The surface that the binder covered was made of a loop at the very start of the target chain and two helical stretches, one just after that loop and one near the far end. The target was a putative pterin-4-alpha-carbinolamine dehydratase from Rhodospirillales, and the binder was a nanobody.

Target sequence: MSDRLVGAHRQTALKELHGWSEVLERDAIRKTYHFADFPAAWGFMNQVALLAEKTGHHPEWFNDLGRVEVILYTRSADAVTPADIEFAHRLDQMAPLHDR

Starting nanobody: QVQLQESGGGLVQAGGSLRLSCAASGSNIRLYSTDWDRQAPGKQRELVATIELNGRTKYADSVKGRFTISRDNAKNTVYLQMNSLKPEDTAVYYCNALIREGRGHYNLYWGQGTQVTVSS

Predicted complex (target, then binder):
Amino acid sequence: MSDRLVGAHRQTALKELHGWSEVLERDAIRKTYHFADFPAAWGFMNQVALLAEKTGHHPEWFNDLGRVEVILYTRSADAVTPADIEFAHRLDQMAPLHDR
Amino acid sequence: QVQLQESGGGLVQAGGSLRLSCAASGSNIRLYSTDWDRQAPGKQRELVATIELNGRTKYADSVKGRFTISRDNAKNTVYLQMNSLKPEDTAVYYCNALIREGRGHYNLYWGQGTQVTVSS
């Protein structure tokens, strides 16, 4: 069985996330985080980088000053899997800690 | 360790009823969504019914009005009540679920299946 999230499992998982949306014409999800300044954004990105290395799950991302854009999918599945949902929740838990 | 176990299958005459159960075992788990699928010999697996975390349900057209999916969160168990059964409902029924473990670990799980046979 594939780990790919489809149908009701996908819809249920996405409804439980805040601010994440599907990427057009890709099986991936994205969110843009806005921080007060670059040091806040950088702090968030450094914590995410440590999580990525610990879990072996790495986002695609872009940073411009206080803005951080994150795209998640599971490279081995070329799709969104439960691992992406888990990672997204952890990022949402981390972001408020850096925007204080 | 999380496992899904189906039960309640068996042989029943057309027009009869059965209730299938899909029990999730494990500590500190939450059922996010659960599907019942079925597969008849020589046919592709098809979605029969689904229940989402918020309680929303969906049914295949072939079972609407006859089958009802429900969930008991205290028991981490999802049920499929099958009424007015027809021979064409004969299949192996599988449950599969998106389950959160602990505070943030998510996985898909599949049960082993339970046979439903509806005789004429």

We count residues sequentially along each chain, without antibody numbering. On the target, the loop supplied Asp3 and Leu5, the first helix Ala8, His9, Thr12, Lys15 and Glu16, and the later helix Pro82, Ile85, Glu86 and His89. The nanobody's CDR1 and CDR2 lay against the first helix, while CDR3 reached all three parts.

Every structure and effect here was predicted by computation, and none was tested at the bench. Each mutant carried several edits to the nanobody and was compared with the parent, the best design up to that point.

## Mutant 1

With Ser33→Asp, Ala97→Phe and Tyr106→Ile, predicted affinity fell steeply. In the parent, Ser33 of CDR1 hydrogen-bonded to the target's His9, and Tyr106 of CDR3 to its His89. The edits put a charge at the first site, removed a ring and hydroxyl at the second, and added bulk at Ala97, which only grazed His9. The mutant had no reliable pose, so its new contacts were unknown.

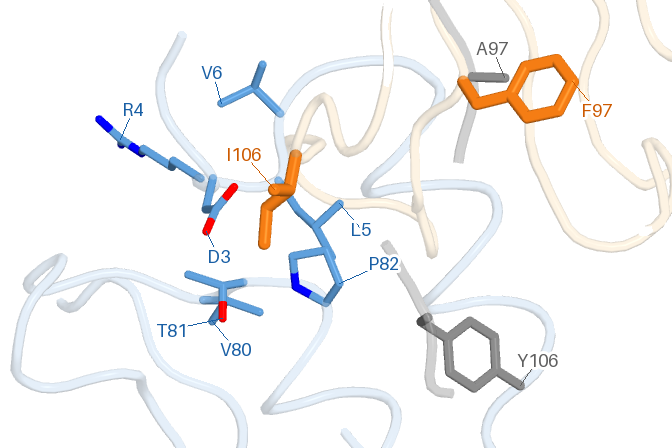
Tyr106→Ile and Ala97→Phe on the parent's pose near target Leu5 and Pro82, with old side chains gray, new ones orange and target residues blue. Here and below, any dashes link polar atoms that lie close in one sampled model; the text goes by what most predictions agree on, which may be fewer bonds.

## Mutant 2

The Asn107→Glu, Leu108→Ile mutant was predicted to bind far more avidly than the parent. Yet Glu107 only brushed the target's Pro82, as asparagine had, and Ile108 rested on the same Asp3, Leu5, His9 and Pro82 as leucine. The contacts did not explain the gain, and neither CDR3 edit could be credited alone. This became the parent.

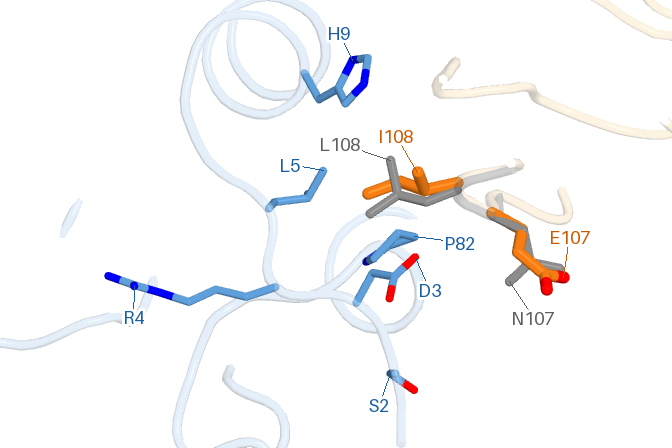
Leu108→Ile and Asn107→Glu beside target Asp3, Leu5, His9 and Pro82.

## Mutant 3

Ser33→Ala and Lys58→Leu left the modelled hold on the target much looser, with no dependable pose. Lys58 in CDR2 had no steady partner, whereas Ser33 lay against the target's His9 and Thr12. Alanine lacks the hydroxyl for a hydrogen bond to His9, which made it the likelier culprit.

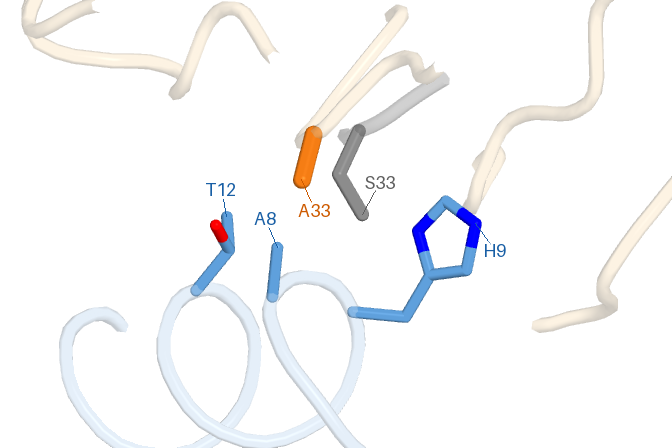
Ser33→Ala beside target Ala8, His9 and Thr12.

## Mutant 4

For Asn54→Asp, Arg56→Trp and Gly104→Val, computed affinity was far below the parent's. On paper, the two CDR2 edits suited the target's Lys15, bringing an acid near it and removing a like charge. Valine added a side chain where Gly104 skimmed the target's Glu86. No trustworthy complex emerged, and the old contacts offered no clear reason.

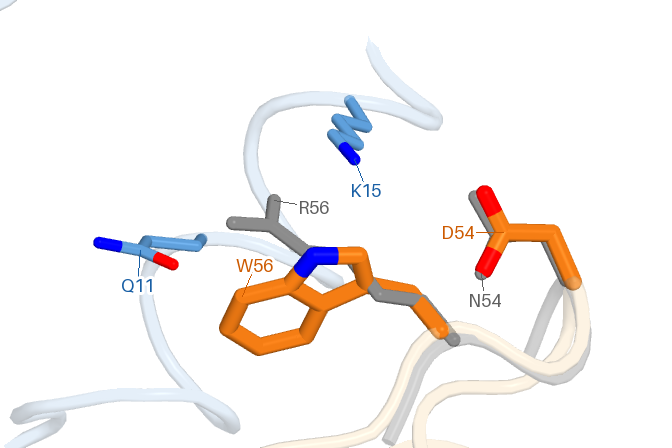
Arg56→Trp and Asn54→Asp on the parent's pose, near target Gln11 and Lys15.

## Mutant 5

When Thr34→His and Leu53→Ile were made, expected affinity dropped sharply and the binder's placement became uncertain. Thr34 had scarcely reached the target's His9, and Leu53 had leaned on its Glu16. A larger ring, or a branch nearer the backbone, may have disturbed CDR1 or CDR2.

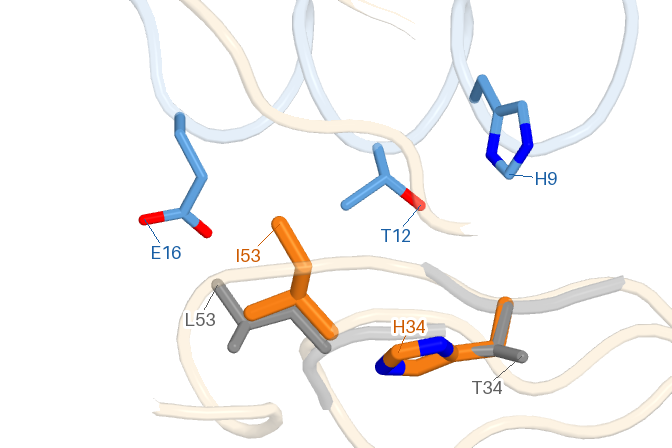
Leu53→Ile and Thr34→His on the parent's pose, near target His9, Thr12 and Glu16.

## Mutant 6

The mutant with Lys58→Thr, Tyr106→Phe and Ile108→Thr was likely to bind much less avidly, and it found no convincing pose. Phenylalanine kept the ring that had covered the target's Pro82, Ile85, Glu86 and His89, but lacked the hydroxyl. Threonine at 108 offered less nonpolar surface to the target's Leu5 and Pro82. Either loss could have mattered.

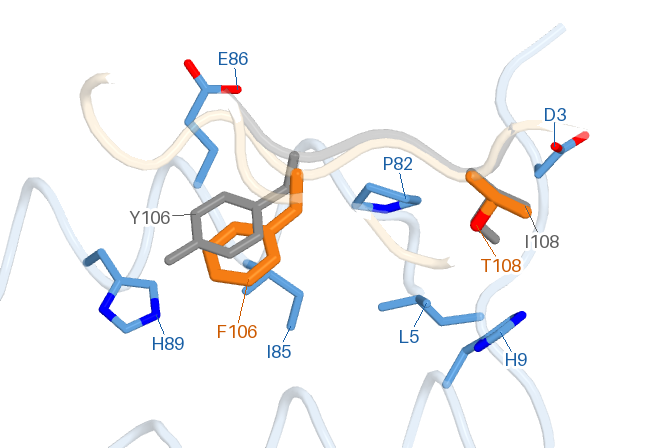
Tyr106→Phe and Ile108→Thr on the parent's pose, near target Leu5, Pro82, Ile85 and His89.

## Mutant 7

Glu52→Trp with Tyr106→Val greatly loosened the predicted grip. Glu52 in CDR2 had formed a salt bridge with the target's Lys15, which tryptophan cannot do, and valine was much shorter than the tyrosine spanning the later helix. Both helices probably lost an anchor, though no clear pose remained to check.

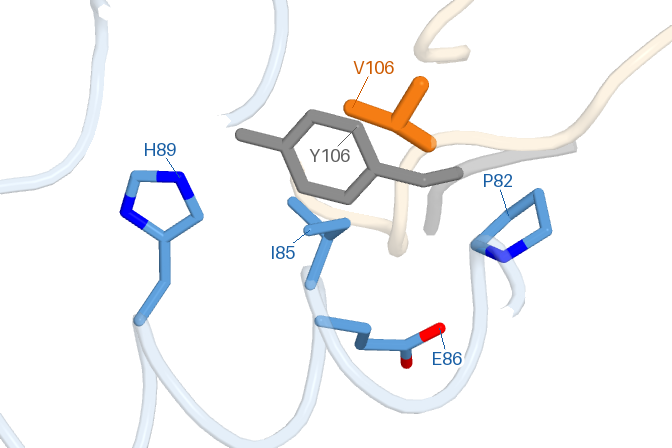
Tyr106→Val on the parent's pose, facing target Pro82, Ile85, Glu86 and His89.

## Mutant 8

With Asp35→His and Asn54→Arg, affinity appeared far lower in the model, which could not place the binder firmly. Both original residues were marginal, Asp35 near the target's Ala8 and His9, and Asn54 near its Lys15. Arginine may have repelled that lysine, or histidine may have crowded the interface.

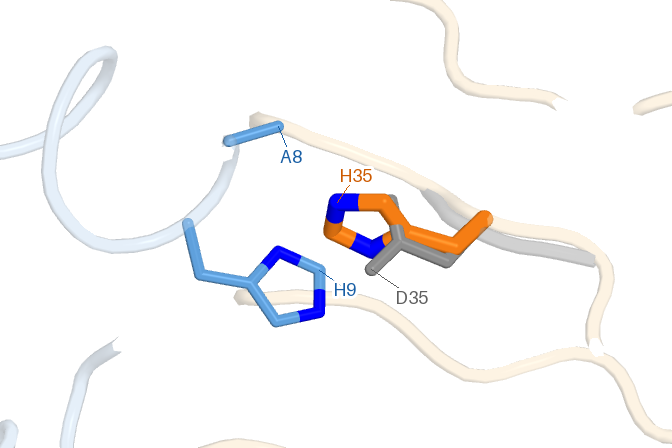
Asp35→His on the parent's pose, near target Ala8 and His9.

## Mutant 9

Under Tyr32→Asn, Ser33→Ala and Arg56→Asn, predicted affinity plunged, leaving no secure pose. Asparagine replaced the broad ring that Tyr32 had laid on the target's Thr12 and Glu16, and alanine again removed the hydroxyl beside His9. Any relief from taking Arg56 away from the target's Lys15 was apparently insufficient.

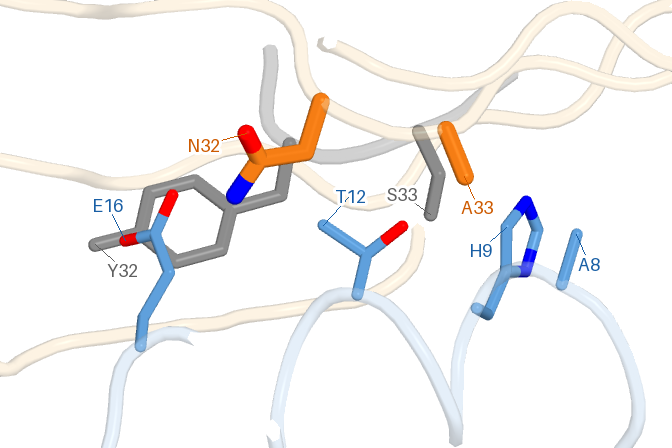
Ser33→Ala and Tyr32→Asn beside target His9, Thr12 and Glu16.

## Mutant 10

The Glu52→Asp, Gly104→Asp and Tyr106→Arg mutant was expected to bind far more weakly. Its pose was unresolved, but each edit carried a risk. Asp52 had less reach toward the target's Lys15, Asp104 brought an acid near the target's Glu86, and Arg106 put a flexible, charged chain where a ring had sat.

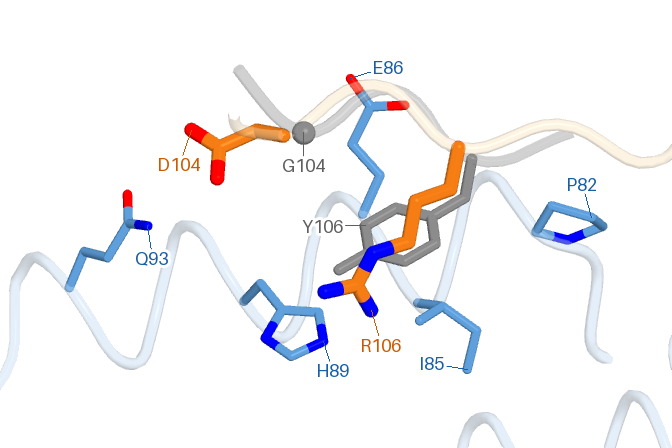
Tyr106→Arg and Gly104→Asp on the parent's pose, near target Ile85, Glu86 and His89.

## Mutant 11

Leu98→Tyr and Ile108→Asp made the computed hold much weaker, with no credible pose. These two CDR3 residues had shared a patch formed by the target's Leu5, His9 and Pro82. Tyrosine may have been too large for it, while aspartate placed a charge against nonpolar groups and near the target's Asp3.

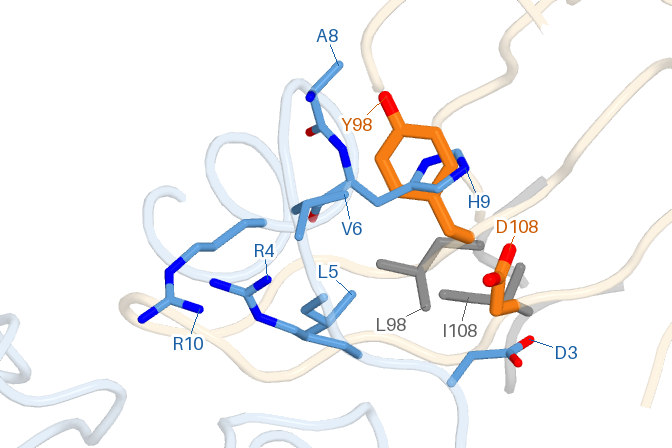
Ile108→Asp and Leu98→Tyr on the parent's pose, near target Asp3, Leu5 and His9.

## Mutant 12

With Leu53→Val, Leu98→Phe and Ile108→Leu, modelled affinity was well below the parent's, and the pose was lost. All three positions stayed hydrophobic, so shape seemed to matter. Valine shortened the side chain against the target's Glu16, phenylalanine enlarged the one against Leu5 and His9, and Leu108 undid an edit from mutant 2.

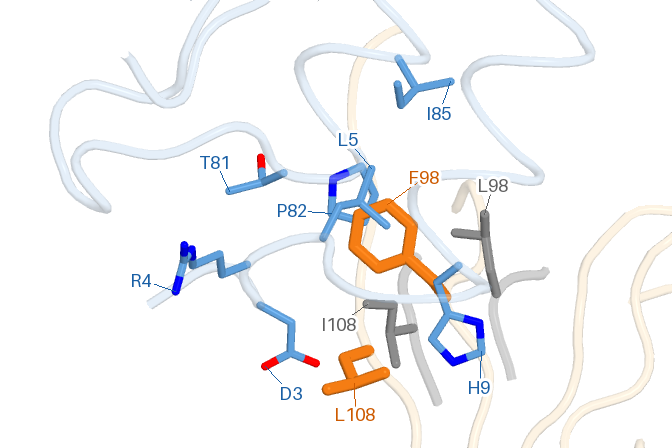
Leu98→Phe and Ile108→Leu on the parent's pose, near target Leu5, His9 and Pro82.

## Mutant 13

When Tyr32→Leu, Asn54→Asp and Gly104→Ile were combined, predicted affinity climbed. Leu32 kept contact with the target's Glu16 but gave up Thr12. Asp54 turned a glancing approach to Lys15 into a salt bridge, and Ile104 lay across Glu86, His89 and Arg90, where glycine had offered almost nothing.

The neighbours shifted too. The binder's Arg100 gained a salt bridge and Tyr106 a hydrogen bond, both with the target's Glu16. Leu98 traded the target's Pro82 for Ala13, while Leu53 stopped resting on Glu16, and Tyr106 on Glu86.

Better charge pairing and wider coverage plausibly helped, but no edit was isolated. Mutant 4 had also carried Asp54, with valine at 104, so the accompanying edits evidently mattered. All three edits went forward into the new parent.

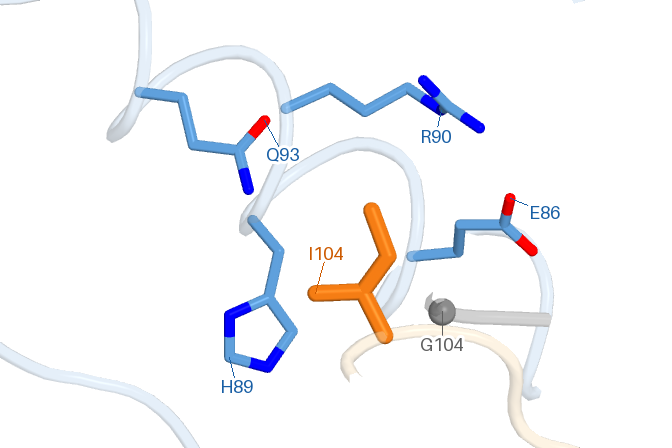
Gly104→Ile beside target Glu86, His89, Arg90 and Gln93.

## Mutant 14

The Thr50→Pro, Tyr106→Arg mutant was predicted to bind much less avidly than this parent, and had no settled pose. Tyr106 had been linking both target helices through hydrogen bonds to Glu16 and His89, a geometry arginine might not reproduce. Proline could also have distorted the backbone where Thr50 met the target's Ala8.

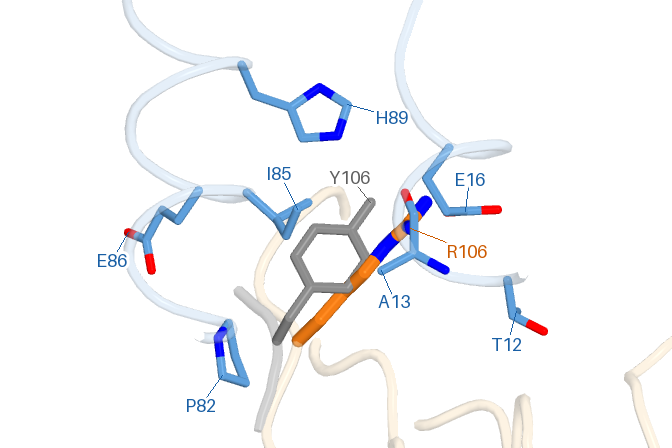
Tyr106→Arg on the parent's pose, among target Glu16, Pro82, Ile85 and His89.

## Mutant 15

Glu52→Gln, Asn96→Tyr and Leu98→Ile left the expected hold far looser and the pose undefined. Glutamine kept the length of Glu52 but not its charge for the target's Lys15. Tyrosine replaced a compact hydrogen-bonding partner of His9, and isoleucine reshaped the side chain fitted against Leu5, His9 and Ala13.

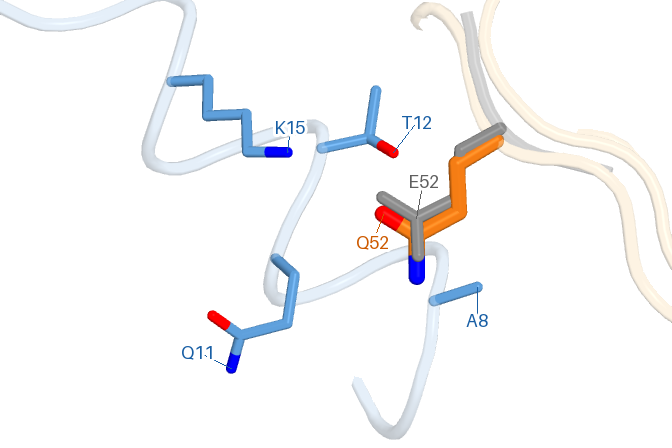
Glu52→Gln on the parent's pose, near target Ala8, Thr12 and Lys15.

## Mutant 16

For Ser33→Ile with Tyr106→Ala, computed affinity was much lower, without a reliable complex. Neither new side chain could hydrogen-bond. Isoleucine probably crowded the target's His9 and Thr12, while alanine would have left most of the tyrosine's space between the helices empty.

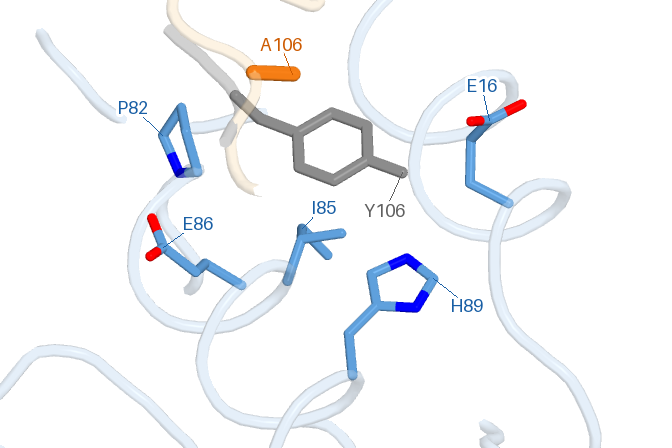
Tyr106→Ala on the parent's pose, among target Glu16, Pro82, Ile85 and His89.

## Mutant 17

With Ile104→Thr and Tyr106→Glu, predicted affinity sank a long way and no firm pose was found. Threonine offered less surface to the later helix than Ile104 had. Glutamate at 106 would have sat between the target's Glu16 and Glu86, where repulsion seemed likely.

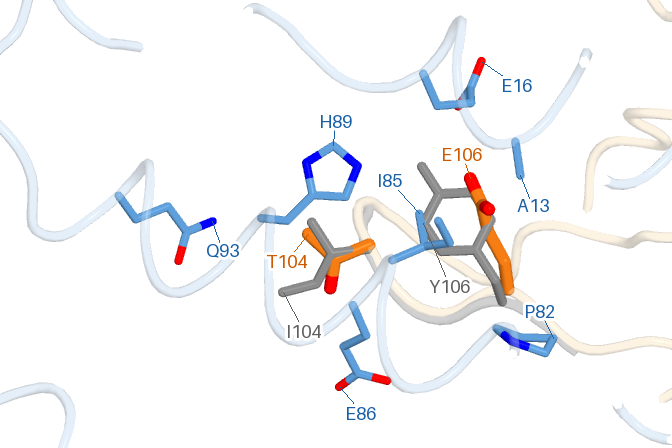
Tyr106→Glu and Ile104→Thr on the parent's pose, near target Glu16, Glu86 and His89.

## Mutant 18

The mutant carrying Thr34→Val, Arg56→Asp and Leu98→Tyr was likely to bind far less avidly, and could not be placed with confidence. Valine roughly matched the size of Thr34, at the edge of the target's His9, and Asp56 might have complemented Lys15. Suspicion therefore fell on the bulk of Tyr98 against the target's Leu5 and His9, as in mutant 11.

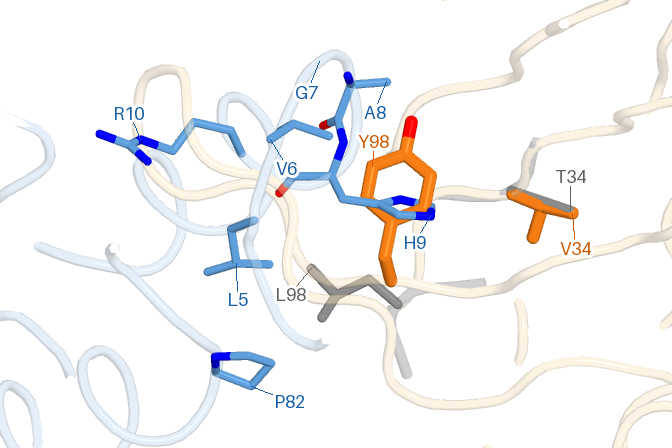
Leu98→Tyr and Thr34→Val on the parent's pose, near target Leu5, His9 and Pro82.

## What the target asked of a binder

The best design was mutant 13, carrying Tyr32→Leu, Asn54→Asp, Gly104→Ile, Asn107→Glu and Leu108→Ile. Its interface was modelled with confidence, and it was predicted to bind far better than the starting nanobody.

Final sequence: QVQLQESGGGLVQAGGSLRLSCAASGSNIRLLSTDWDRQAPGKQRELVATIELDGRTKYADSVKGRFTISRDNAKNTVYLQMNSLKPEDTAVYYCNALIREGRIHYEIYWGQGTQVTVSS

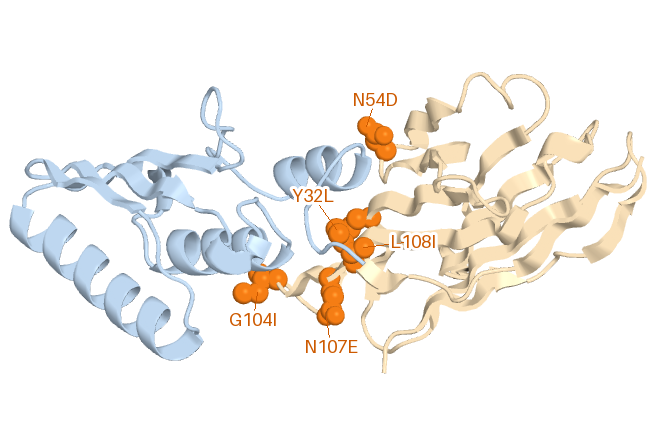
The final complex, with the target pale blue, the binder pale orange and side chains that differ from the start as orange spheres.

Because edits always came in groups, the lessons for single positions remained inferences. Along the target's first helix, the predictions favored small polar partners for His9, namely the binder's Ser33 and Asn96. They also favored complementary charges, with Glu52 and Asp54 facing the target's Lys15 and Arg100 facing its Glu16.

Over the patch around the target's Leu5, they favored aliphatic side chains of a particular shape, Leu98 and Ile108. On the later helix they favored the binder's Ile104 and His105, the latter hydrogen-bonded to the target's Glu86. Between the helices they favored Tyr106, which combined a broad ring with hydrogen bonds to both sides, and every mutant that replaced it fared much worse.

The predictions argued against rings at binder position 98, polar or charged residues at 108, acids at 104 or 106, and giving up Ser33 or Glu52. Overall, they favored keeping those anchors and adding matched charge and nonpolar contact at the edges.